The target was a Thoeris anti-defense Tad2 family protein from Bacillota.

Target sequence: MNFGQALEEVKKGKAMRLPKWGKDVTVRAQFPDEHSKMTAPYLYVESRFGRVPWKETMIELFAENWEVAE

Starting binder sequence: SFEEKTRAVKRSLLRIYRLVLKAPGDTGEIRRKVRDLVALLREMAKSPDFDDAHASVLELLQRFLAEPNLSAEKQAHYMVQAAARMGVNENQ

Folding the sequences together gives this model.
């Protein structure tokens, strides 16, 4: 699926990844809750190295082989 | 071989990540290692085996070099994301 299709699933609480990434590597969304000072959601990478804000690349944004994970 | 070069990329990413954690102020050495890795990846890009993960890592490292005053935290974020794309395993 393309990035936009995968992103819609991520907005529903799922994760997305590209097949060549390490098995533990996914992108998820963080949504603010009613107690949050911030109102904007953001994407983060989850891996064995922890969680960091996702830095997208143009190659990834235009990729058509995104996979959805739980 | 391309496979051997990929293993060298993974090893170098881990070494740079460890250097950023241990000595983030050693920016000359960190940036030299990143430049060397960019050079290796650019040569690897001539191969049909060069996939989107390699290409994403190259893009991230070029952006790293384009930012001359990265904080220790931003340096680490770049390296984690590059290592994650390549499936680099920390020593287990």
């Amino acid at each position: 699926m393309n990035f936009g299709q995968a992103l819609e699933e991520v907005k529903k609480g799922k994760a997305m990844r590209l097949p060549k990434w390490g098995k533990d590597v996914t992108v998820r969304a963080q949504f603010p809750d009613e107690h949050s000072k911030m109102t904007a959601p953001y994407l983060y990478v989850e891996s064995r190295f922890g969680r960091v804000p996702w830095k997208e690349t143009m190659i990834e944004l235009f990729a058509e082989n995104w996979e959805v994970a739980e | 071989s391309f496979e051997e070069k990929t293993r060298a990329v993974k090893r170098s990413l881990l070494r740079i990540y460890r250097l950023v954690l241990k000595a983030p102020g050693d920016t000359g050495e960190i940036r030299r290692k990143v430049r060397d890795l960019v050079a290796l990846l650019r040569e690897m890009a001539k191969s049909p085996d060069f996939d989107d993960a390699h290409a994403s890592v190259l893009e991230l490292l070029q952006r790293f070099l384009a930012e001359p005053n990265l904080s220790a935290e931003k340096q680490a974020h770049y390296m984690v994301q590059a290592a994650a794309r390549m499936g680099v395993n920390e020593n287990q």

All structures here were computed, and every binding outcome was judged from those predicted interfaces rather than measured.

## Variant 1: N89Q

With N89Q, the binder's predicted hold on the target was essentially unchanged. N89, in a binder loop, only grazed target R48. Glutamine, one methylene longer, packed against that arginine, while binder S56 stopped packing on target E60. The starting design remained the current lead.

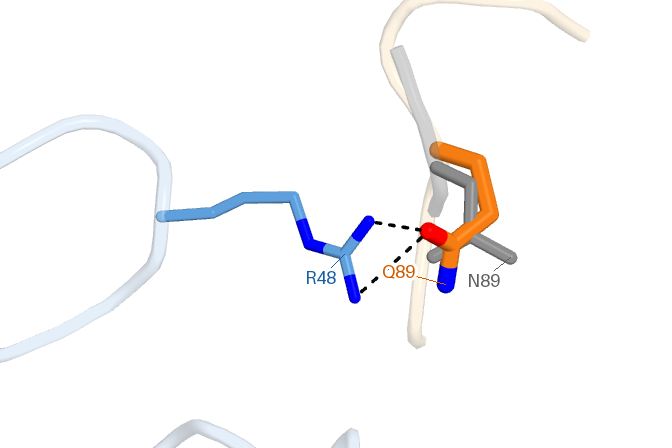
N89Q beside target R48, with the old side chain in gray, the new one in orange and the target in blue. Each close-up shows one of several predicted models, with close polar atoms joined by dashes; the discussion ignores those that don't recur across predictions.

## Variant 2: D51E

The predicted outcome of D51E for engagement of the target was no real change. Binder loop residue D51 had hardly reached target K20, whereas the longer glutamate packed against it and formed a salt bridge. Binder S56 again lost its packing on target E60. Exposed charges are already well solvated, which may explain why pairing them brought so little. The mutation was not kept.

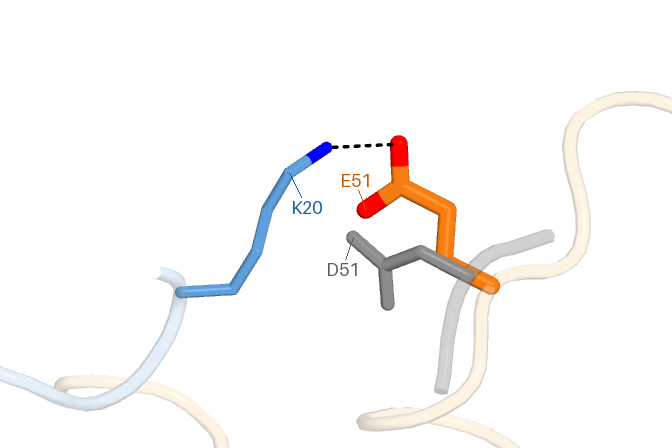
D51E with target K20.

## Variant 3: N89M

When N89M was introduced into the current lead, modelled binding held steady. Methionine replaced a glancing contact with packing on target R48. A flexible nonpolar side chain can lie along an arginine's aliphatic stem, but this brought no evident advantage, and N89 stayed.

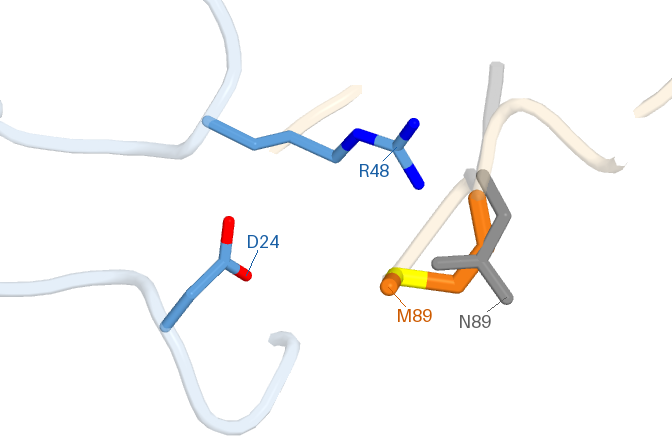
N89M with target D24 and R48.

## Variant 4: N89W

Relative to the current lead, N89W was expected to bind about equally well. The large indole packed on both R48 and F49 of the target. Elsewhere, binder D51 gained a salt bridge to target K20, and binder Q81 and E90 packed on target V45 and G22, respectively, but binder A83 lost contact with F49. A longer list of contacts did not amount to a better design, and the lead stood.

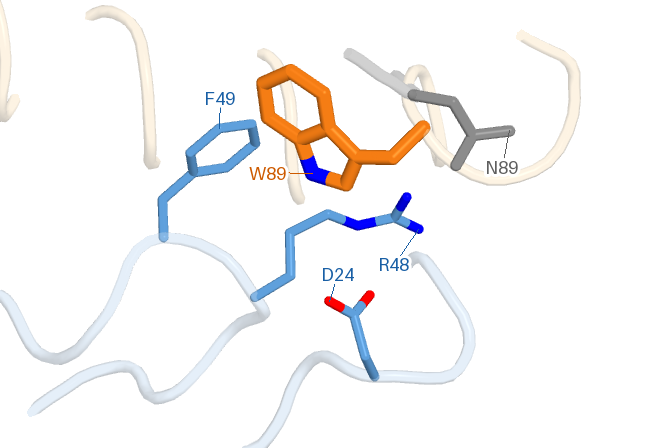
N89W with target D24, R48 and F49.

## Variant 5: Q81N

Against the target, the Q81N form performed far better than the current lead in the predictions. Q81, in binder helix 4, had hydrogen-bonded to the backbone of target P53 and K55 and packed on V52, W54 and K55. Asparagine kept those backbone bonds and the packing on W54 and K55, giving up V52. Binder L60 also gained packing on target K55.

Both side chains end in an amide, which can donate and accept hydrogen bonds and so complements exposed backbone. The shorter one plausibly made the same bonds with less flexibility to lose and let the helix seat more snugly. Q81N became the current lead.

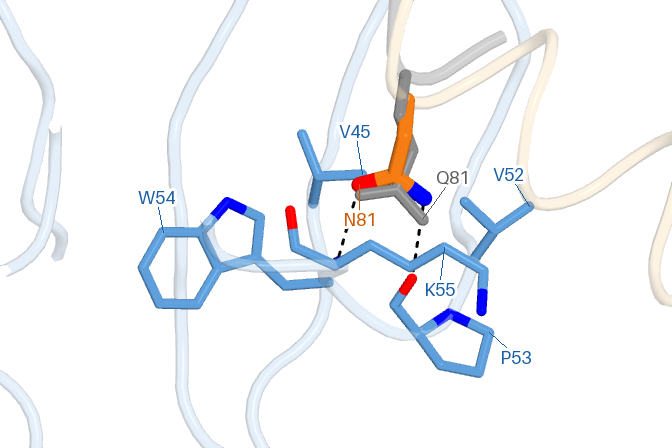
Q81N with target V45, V52, P53, W54 and K55.

## Variant 6: H77G

Predicted affinity declined with H77G. H77, a turn before N81 in binder helix 4, had packed on target V52 and P53, whereas glycine only brushed V52 and K55. Binder R63 no longer sat near the like charge of target K55, but the design still lost ground. Removing the side chain probably cost useful packing, and glycine also tends to destabilize helices. H77 was retained.

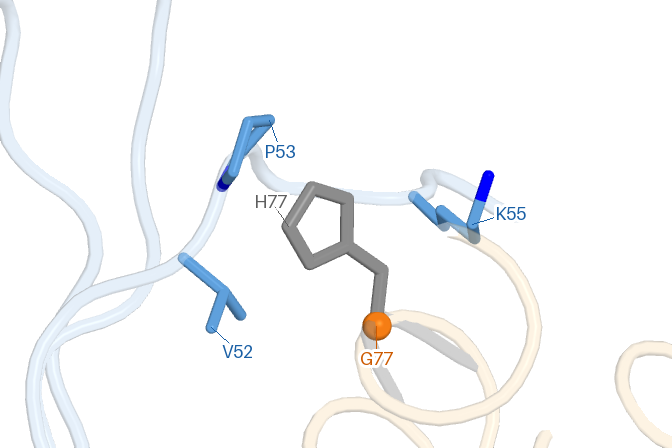
H77G with target V52, P53 and K55.

## Variant 7: N81R

With N81R, the binder's modelled hold on the target loosened greatly. The asparagine had been bonded to the backbone of target P53 and K55, but with arginine the complex could not be placed reliably, so no new contacts could be assigned. A long, charged side chain was presumably hard to fit where a compact amide had worked. The lead kept N81.

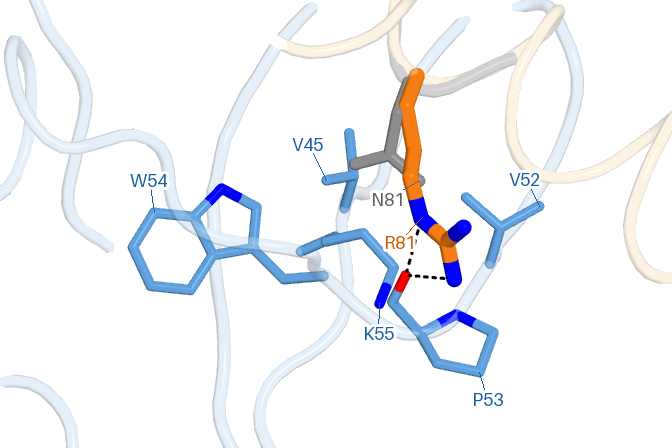
N81R with target V45, V52, P53, W54 and K55.

## Variant 8: R63W

The outcome of R63W for engagement of the target was a large predicted loss. R63, in binder helix 3, had hydrogen-bonded to the backbone of target E56 while lying close to the positive K55. Tryptophan removed that charge conflict but made no consistent contact with the target. The arginine's reach to the backbone apparently mattered more than the repulsion, and it was retained.

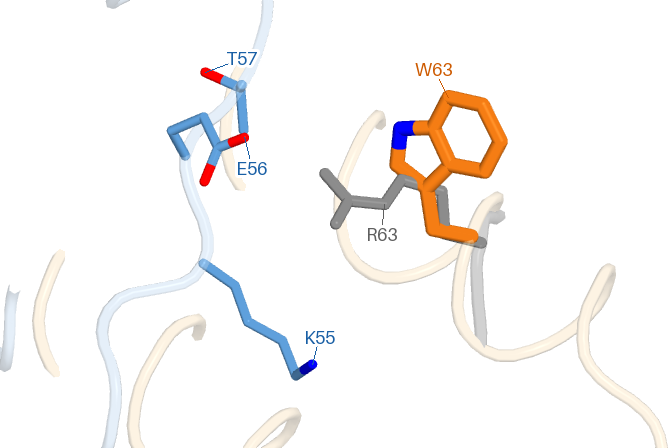
R63W with target K55, E56 and T57.

## Variant 9: R85H

When R85H was introduced into the current lead, computed binding declined. R85, in binder helix 4, had packed on target W21, hydrogen-bonded to the K55 backbone and formed a salt bridge with E60. Histidine only packed on and hydrogen-bonded to E60. Binder S56 also lost its bond to E60, and binder R63 was no longer near K55. Shorter and mostly neutral, histidine likely could not serve both the backbone and the carboxylate. R85 stayed.

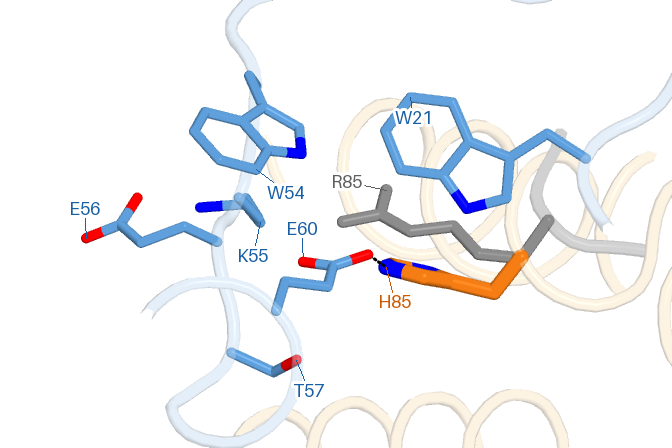
R85H with target W21, W54, K55, E56, T57 and E60.

## Variant 10: A53N

Relative to the current lead, A53N was predicted to bind better. A53, in binder helix 3, had scarcely met target K20, and a methyl group offers no hydrogen bond. Asparagine formed one with the K20 backbone, which seems to have outweighed the loss of binder R85's packing on target W21. The current lead now carried Q81N + A53N.

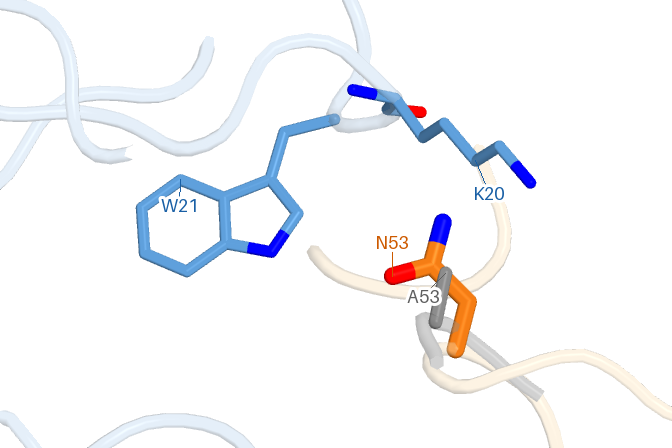
A53N with target K20 and W21.

## Variant 11: N89Q

Against the target, the N89Q form of this newer lead performed on a par with it in the predictions. This time glutamine hydrogen-bonded to target R48 as well as packing on it, where asparagine had made only a marginal contact. Ordering a flexible loop may cost about as much as such a bond returns. The mutation was again set aside.

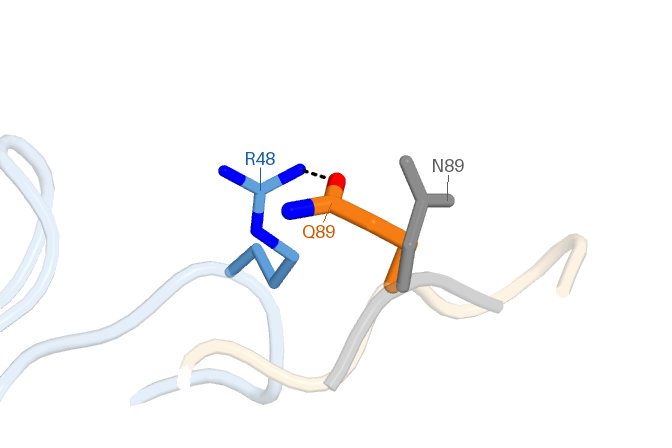
N89Q with target R48.

## Variant 12: L60Y

Expected affinity fell sharply with L60Y. L60, in binder helix 3, had packed on target K55 and T57. Tyrosine did so too, and added hydrogen bonds to the K55 backbone and to E60. Binder N53 and R85 gained packing on target K20 and W21, respectively, and binder R63 was no longer near K55. However, binder S56 lost its packing on T57 and its bond to E60.

The contacts alone did not explain so large a decline. The bulky ring may have crowded the interface, with its hydroxyl competing for groups that binder R85 already served. L60 was retained.

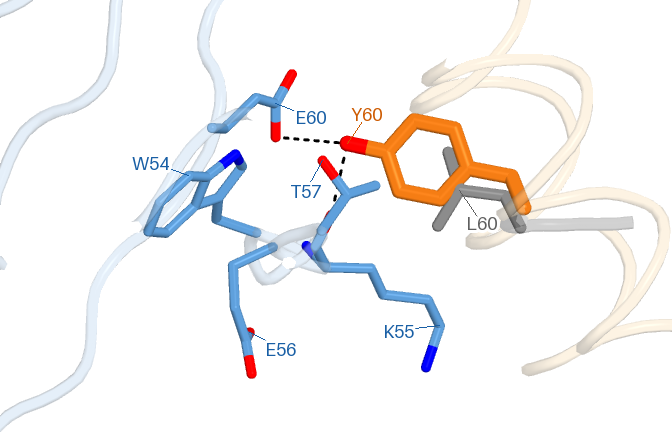
L60Y with target W54, K55, E56, T57 and E60.

## Variant 13: H77V

With H77V, the binder's predicted hold on the target stayed about the same. Valine preserved the histidine's packing on target V52 and P53 and also reached K55. Taken with the glycine result, this suggested that binder position 77 needed some packing bulk but not the imidazole specifically. The lead was unchanged.

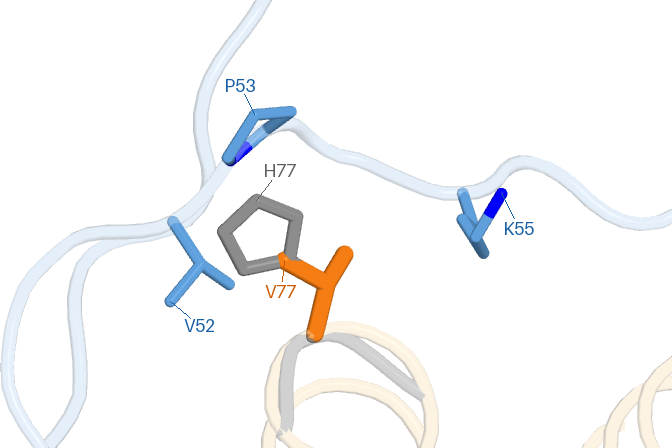
H77V with target V52, P53 and K55.

## Variant 14: E59Q

For engagement of the target, E59Q made no appreciable difference in the modelling. E59, in binder helix 3, had packed on target T57 and hydrogen-bonded to the M58 backbone. Glutamine gave up both contacts and packed on target I59 instead. Neither the negative charge nor that bond appeared essential, but E59 stayed.

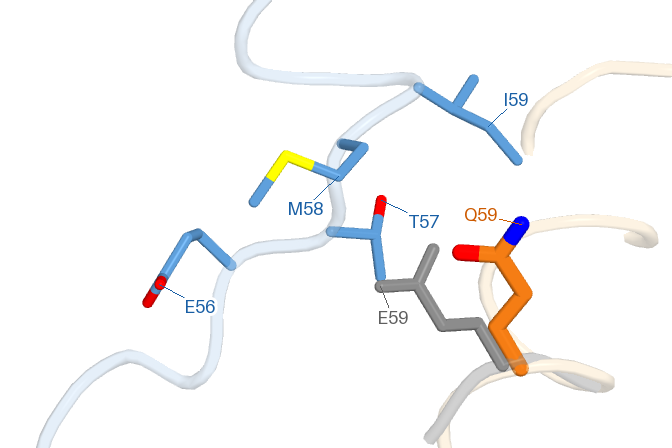
E59Q with target E56, T57, M58 and I59.

## Variant 15: E59N

When E59N was introduced into the current lead, predicted binding held steady. The shorter amide kept the packing on target T57 without the bond to the M58 backbone. Binder S56 lost its hydrogen bond to target E60, and binder R63 no longer lay near target K55. The position had tolerated another neutral polar residue, though with no gain to carry forward.

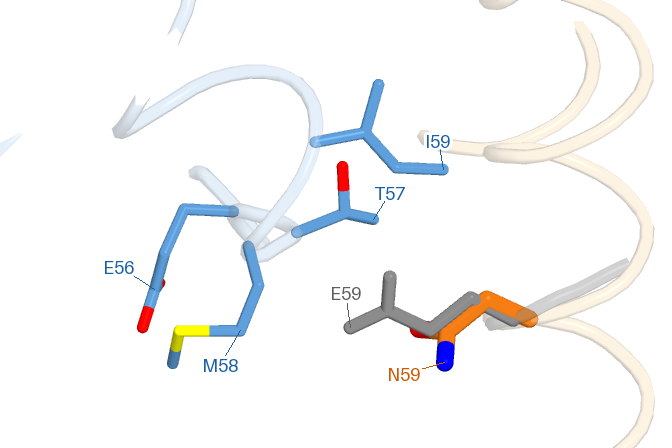
E59N with target E56, T57, M58 and I59.

## Variant 16: A83M

Relative to the current lead, A83M was expected to bind better. At this position in binder helix 4, both alanine and methionine packed on target F49. Methionine is longer and adaptable, and its sulfur interacts well with aromatic rings, so it probably covered the phenylalanine more fully. The gain came even though binder S56 lost its bond to target E60. The current lead became Q81N + A53N + A83M.

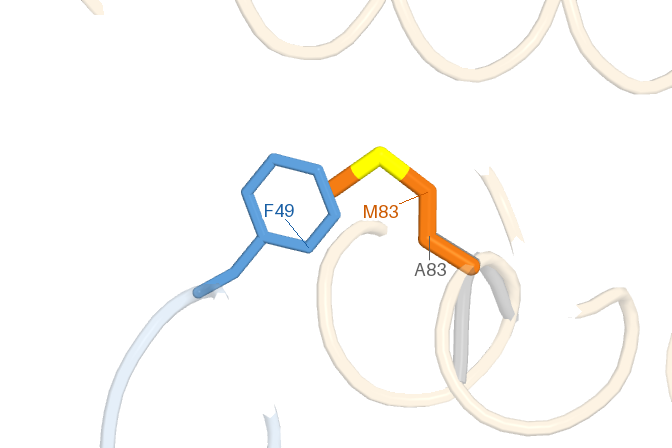
A83M with target F49.

## Variant 17: E59R

Against the target, the E59R form performed far worse than the current lead in the predictions. The glutamate's contacts with target T57 and M58 disappeared, and arginine found no lasting partner. The binder also shifted on the target, and binder E90 lost its packing on target F49. Since neutral amides had been tolerated, the likely problem was the added length or positive charge, perhaps because binder R63 lay just one helical turn away. E59 was retained.

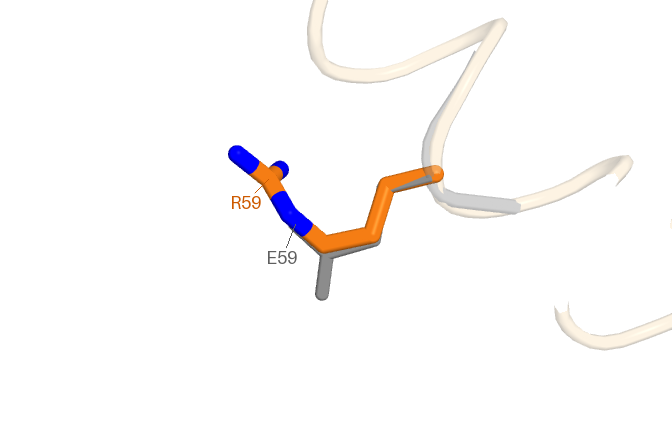
E59R, with the old binder overlaid on the new pose and no target residue near enough to be drawn.

## Variant 18: N81Q

Computed affinity dropped steeply with N81Q, which restored the starting residue. Glutamine kept the hydrogen bonds to the backbone of target P53 and K55 and the packing on W54 and K55, and even added V45 and V52. The contacts thus did not account for the loss. The result did agree with the earlier swap in the opposite direction, supporting the inference that side-chain length was critical here. N81 stayed.

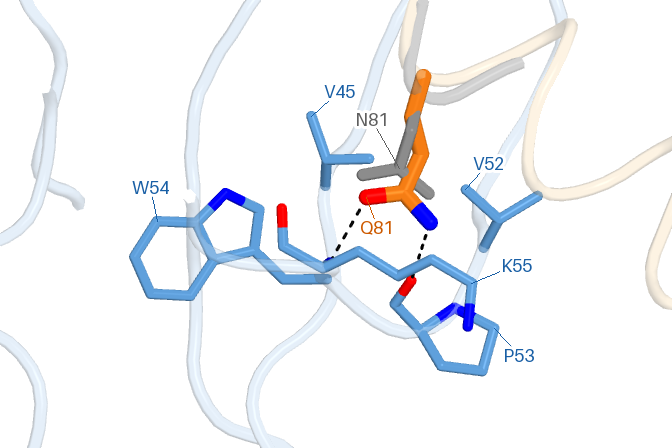
N81Q with target V45, V52, P53, W54 and K55.

## Variant 19: S56T

With S56T, the binder's modelled hold on the target was about the same. S56, in binder helix 3, had both packed on and hydrogen-bonded to target T57, and threonine kept only the packing. Binder E59 lost its bond to the target M58 backbone, while binder N89 gained packing on target R48. Those polar contacts seemed dispensable, and the mutation was not adopted.

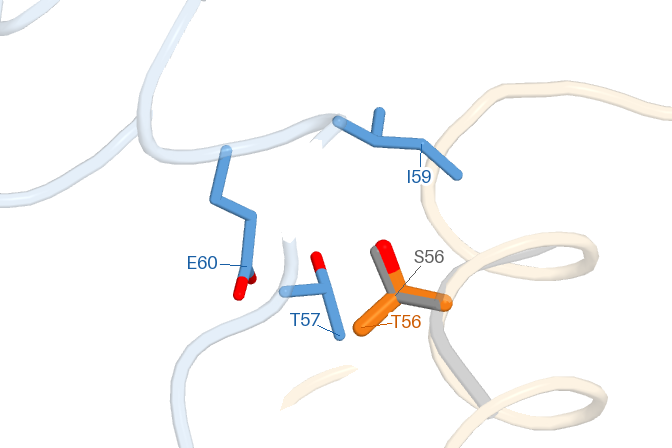
S56T with target T57, I59 and E60.

## What the predictions favored

The best design overall was Q81N + A53N + A83M. It was predicted to bind far better than the starting design, with a confidently modelled interface.

Final binder sequence: SFEEKTRAVKRSLLRIYRLVLKAPGDTGEIRRKVRDLVALLREMAKSPDFDDNHASVLELLQRFLAEPNLSAEKQAHYMVNAMARMGVNENQ

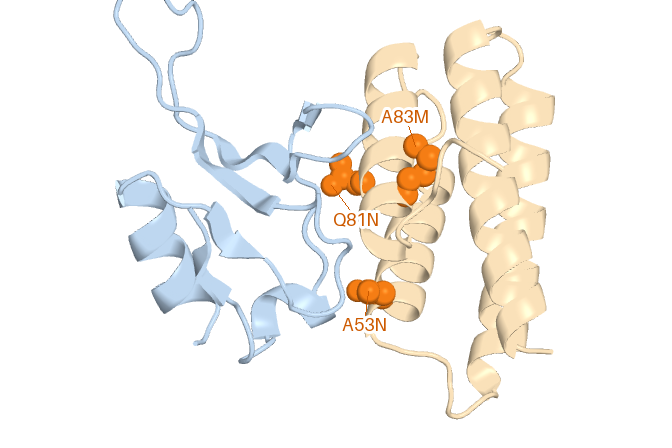
The final complex, with the target in pale blue, the binder in pale orange and the side chains that differ from the start as orange spheres.

Above all, the predictions favored polar side chains of the right length meeting the target's exposed backbone. Binder position 81 needed a short amide against target P53 and K55, and asparagine at binder position 53 added an anchor at target K20. Arginine suited binder position 63, reaching the target E56 backbone, and position 85, linking the target K55 backbone to the E60 carboxylate.

Nonpolar packing supported these anchors. Target F49 was contacted by binder L14, Y17, V80, M83, V88 and E90, with methionine preferred over alanine at 83. Leucine suited binder position 60, against target K55 and T57, and either histidine or valine served at 77, against target V52 and P53.

Extra contacts from binder loop positions 51 and 89 brought no predicted gain, and small polar substitutions at 56 and 59 were neutral. The binder changes to avoid were glutamine or arginine at 81, tyrosine at 60, tryptophan at 63, arginine at 59 and, less severely, glycine at 77 or histidine at 85. Overall, the predictions favored a close fit to this target over a greater number of contacts.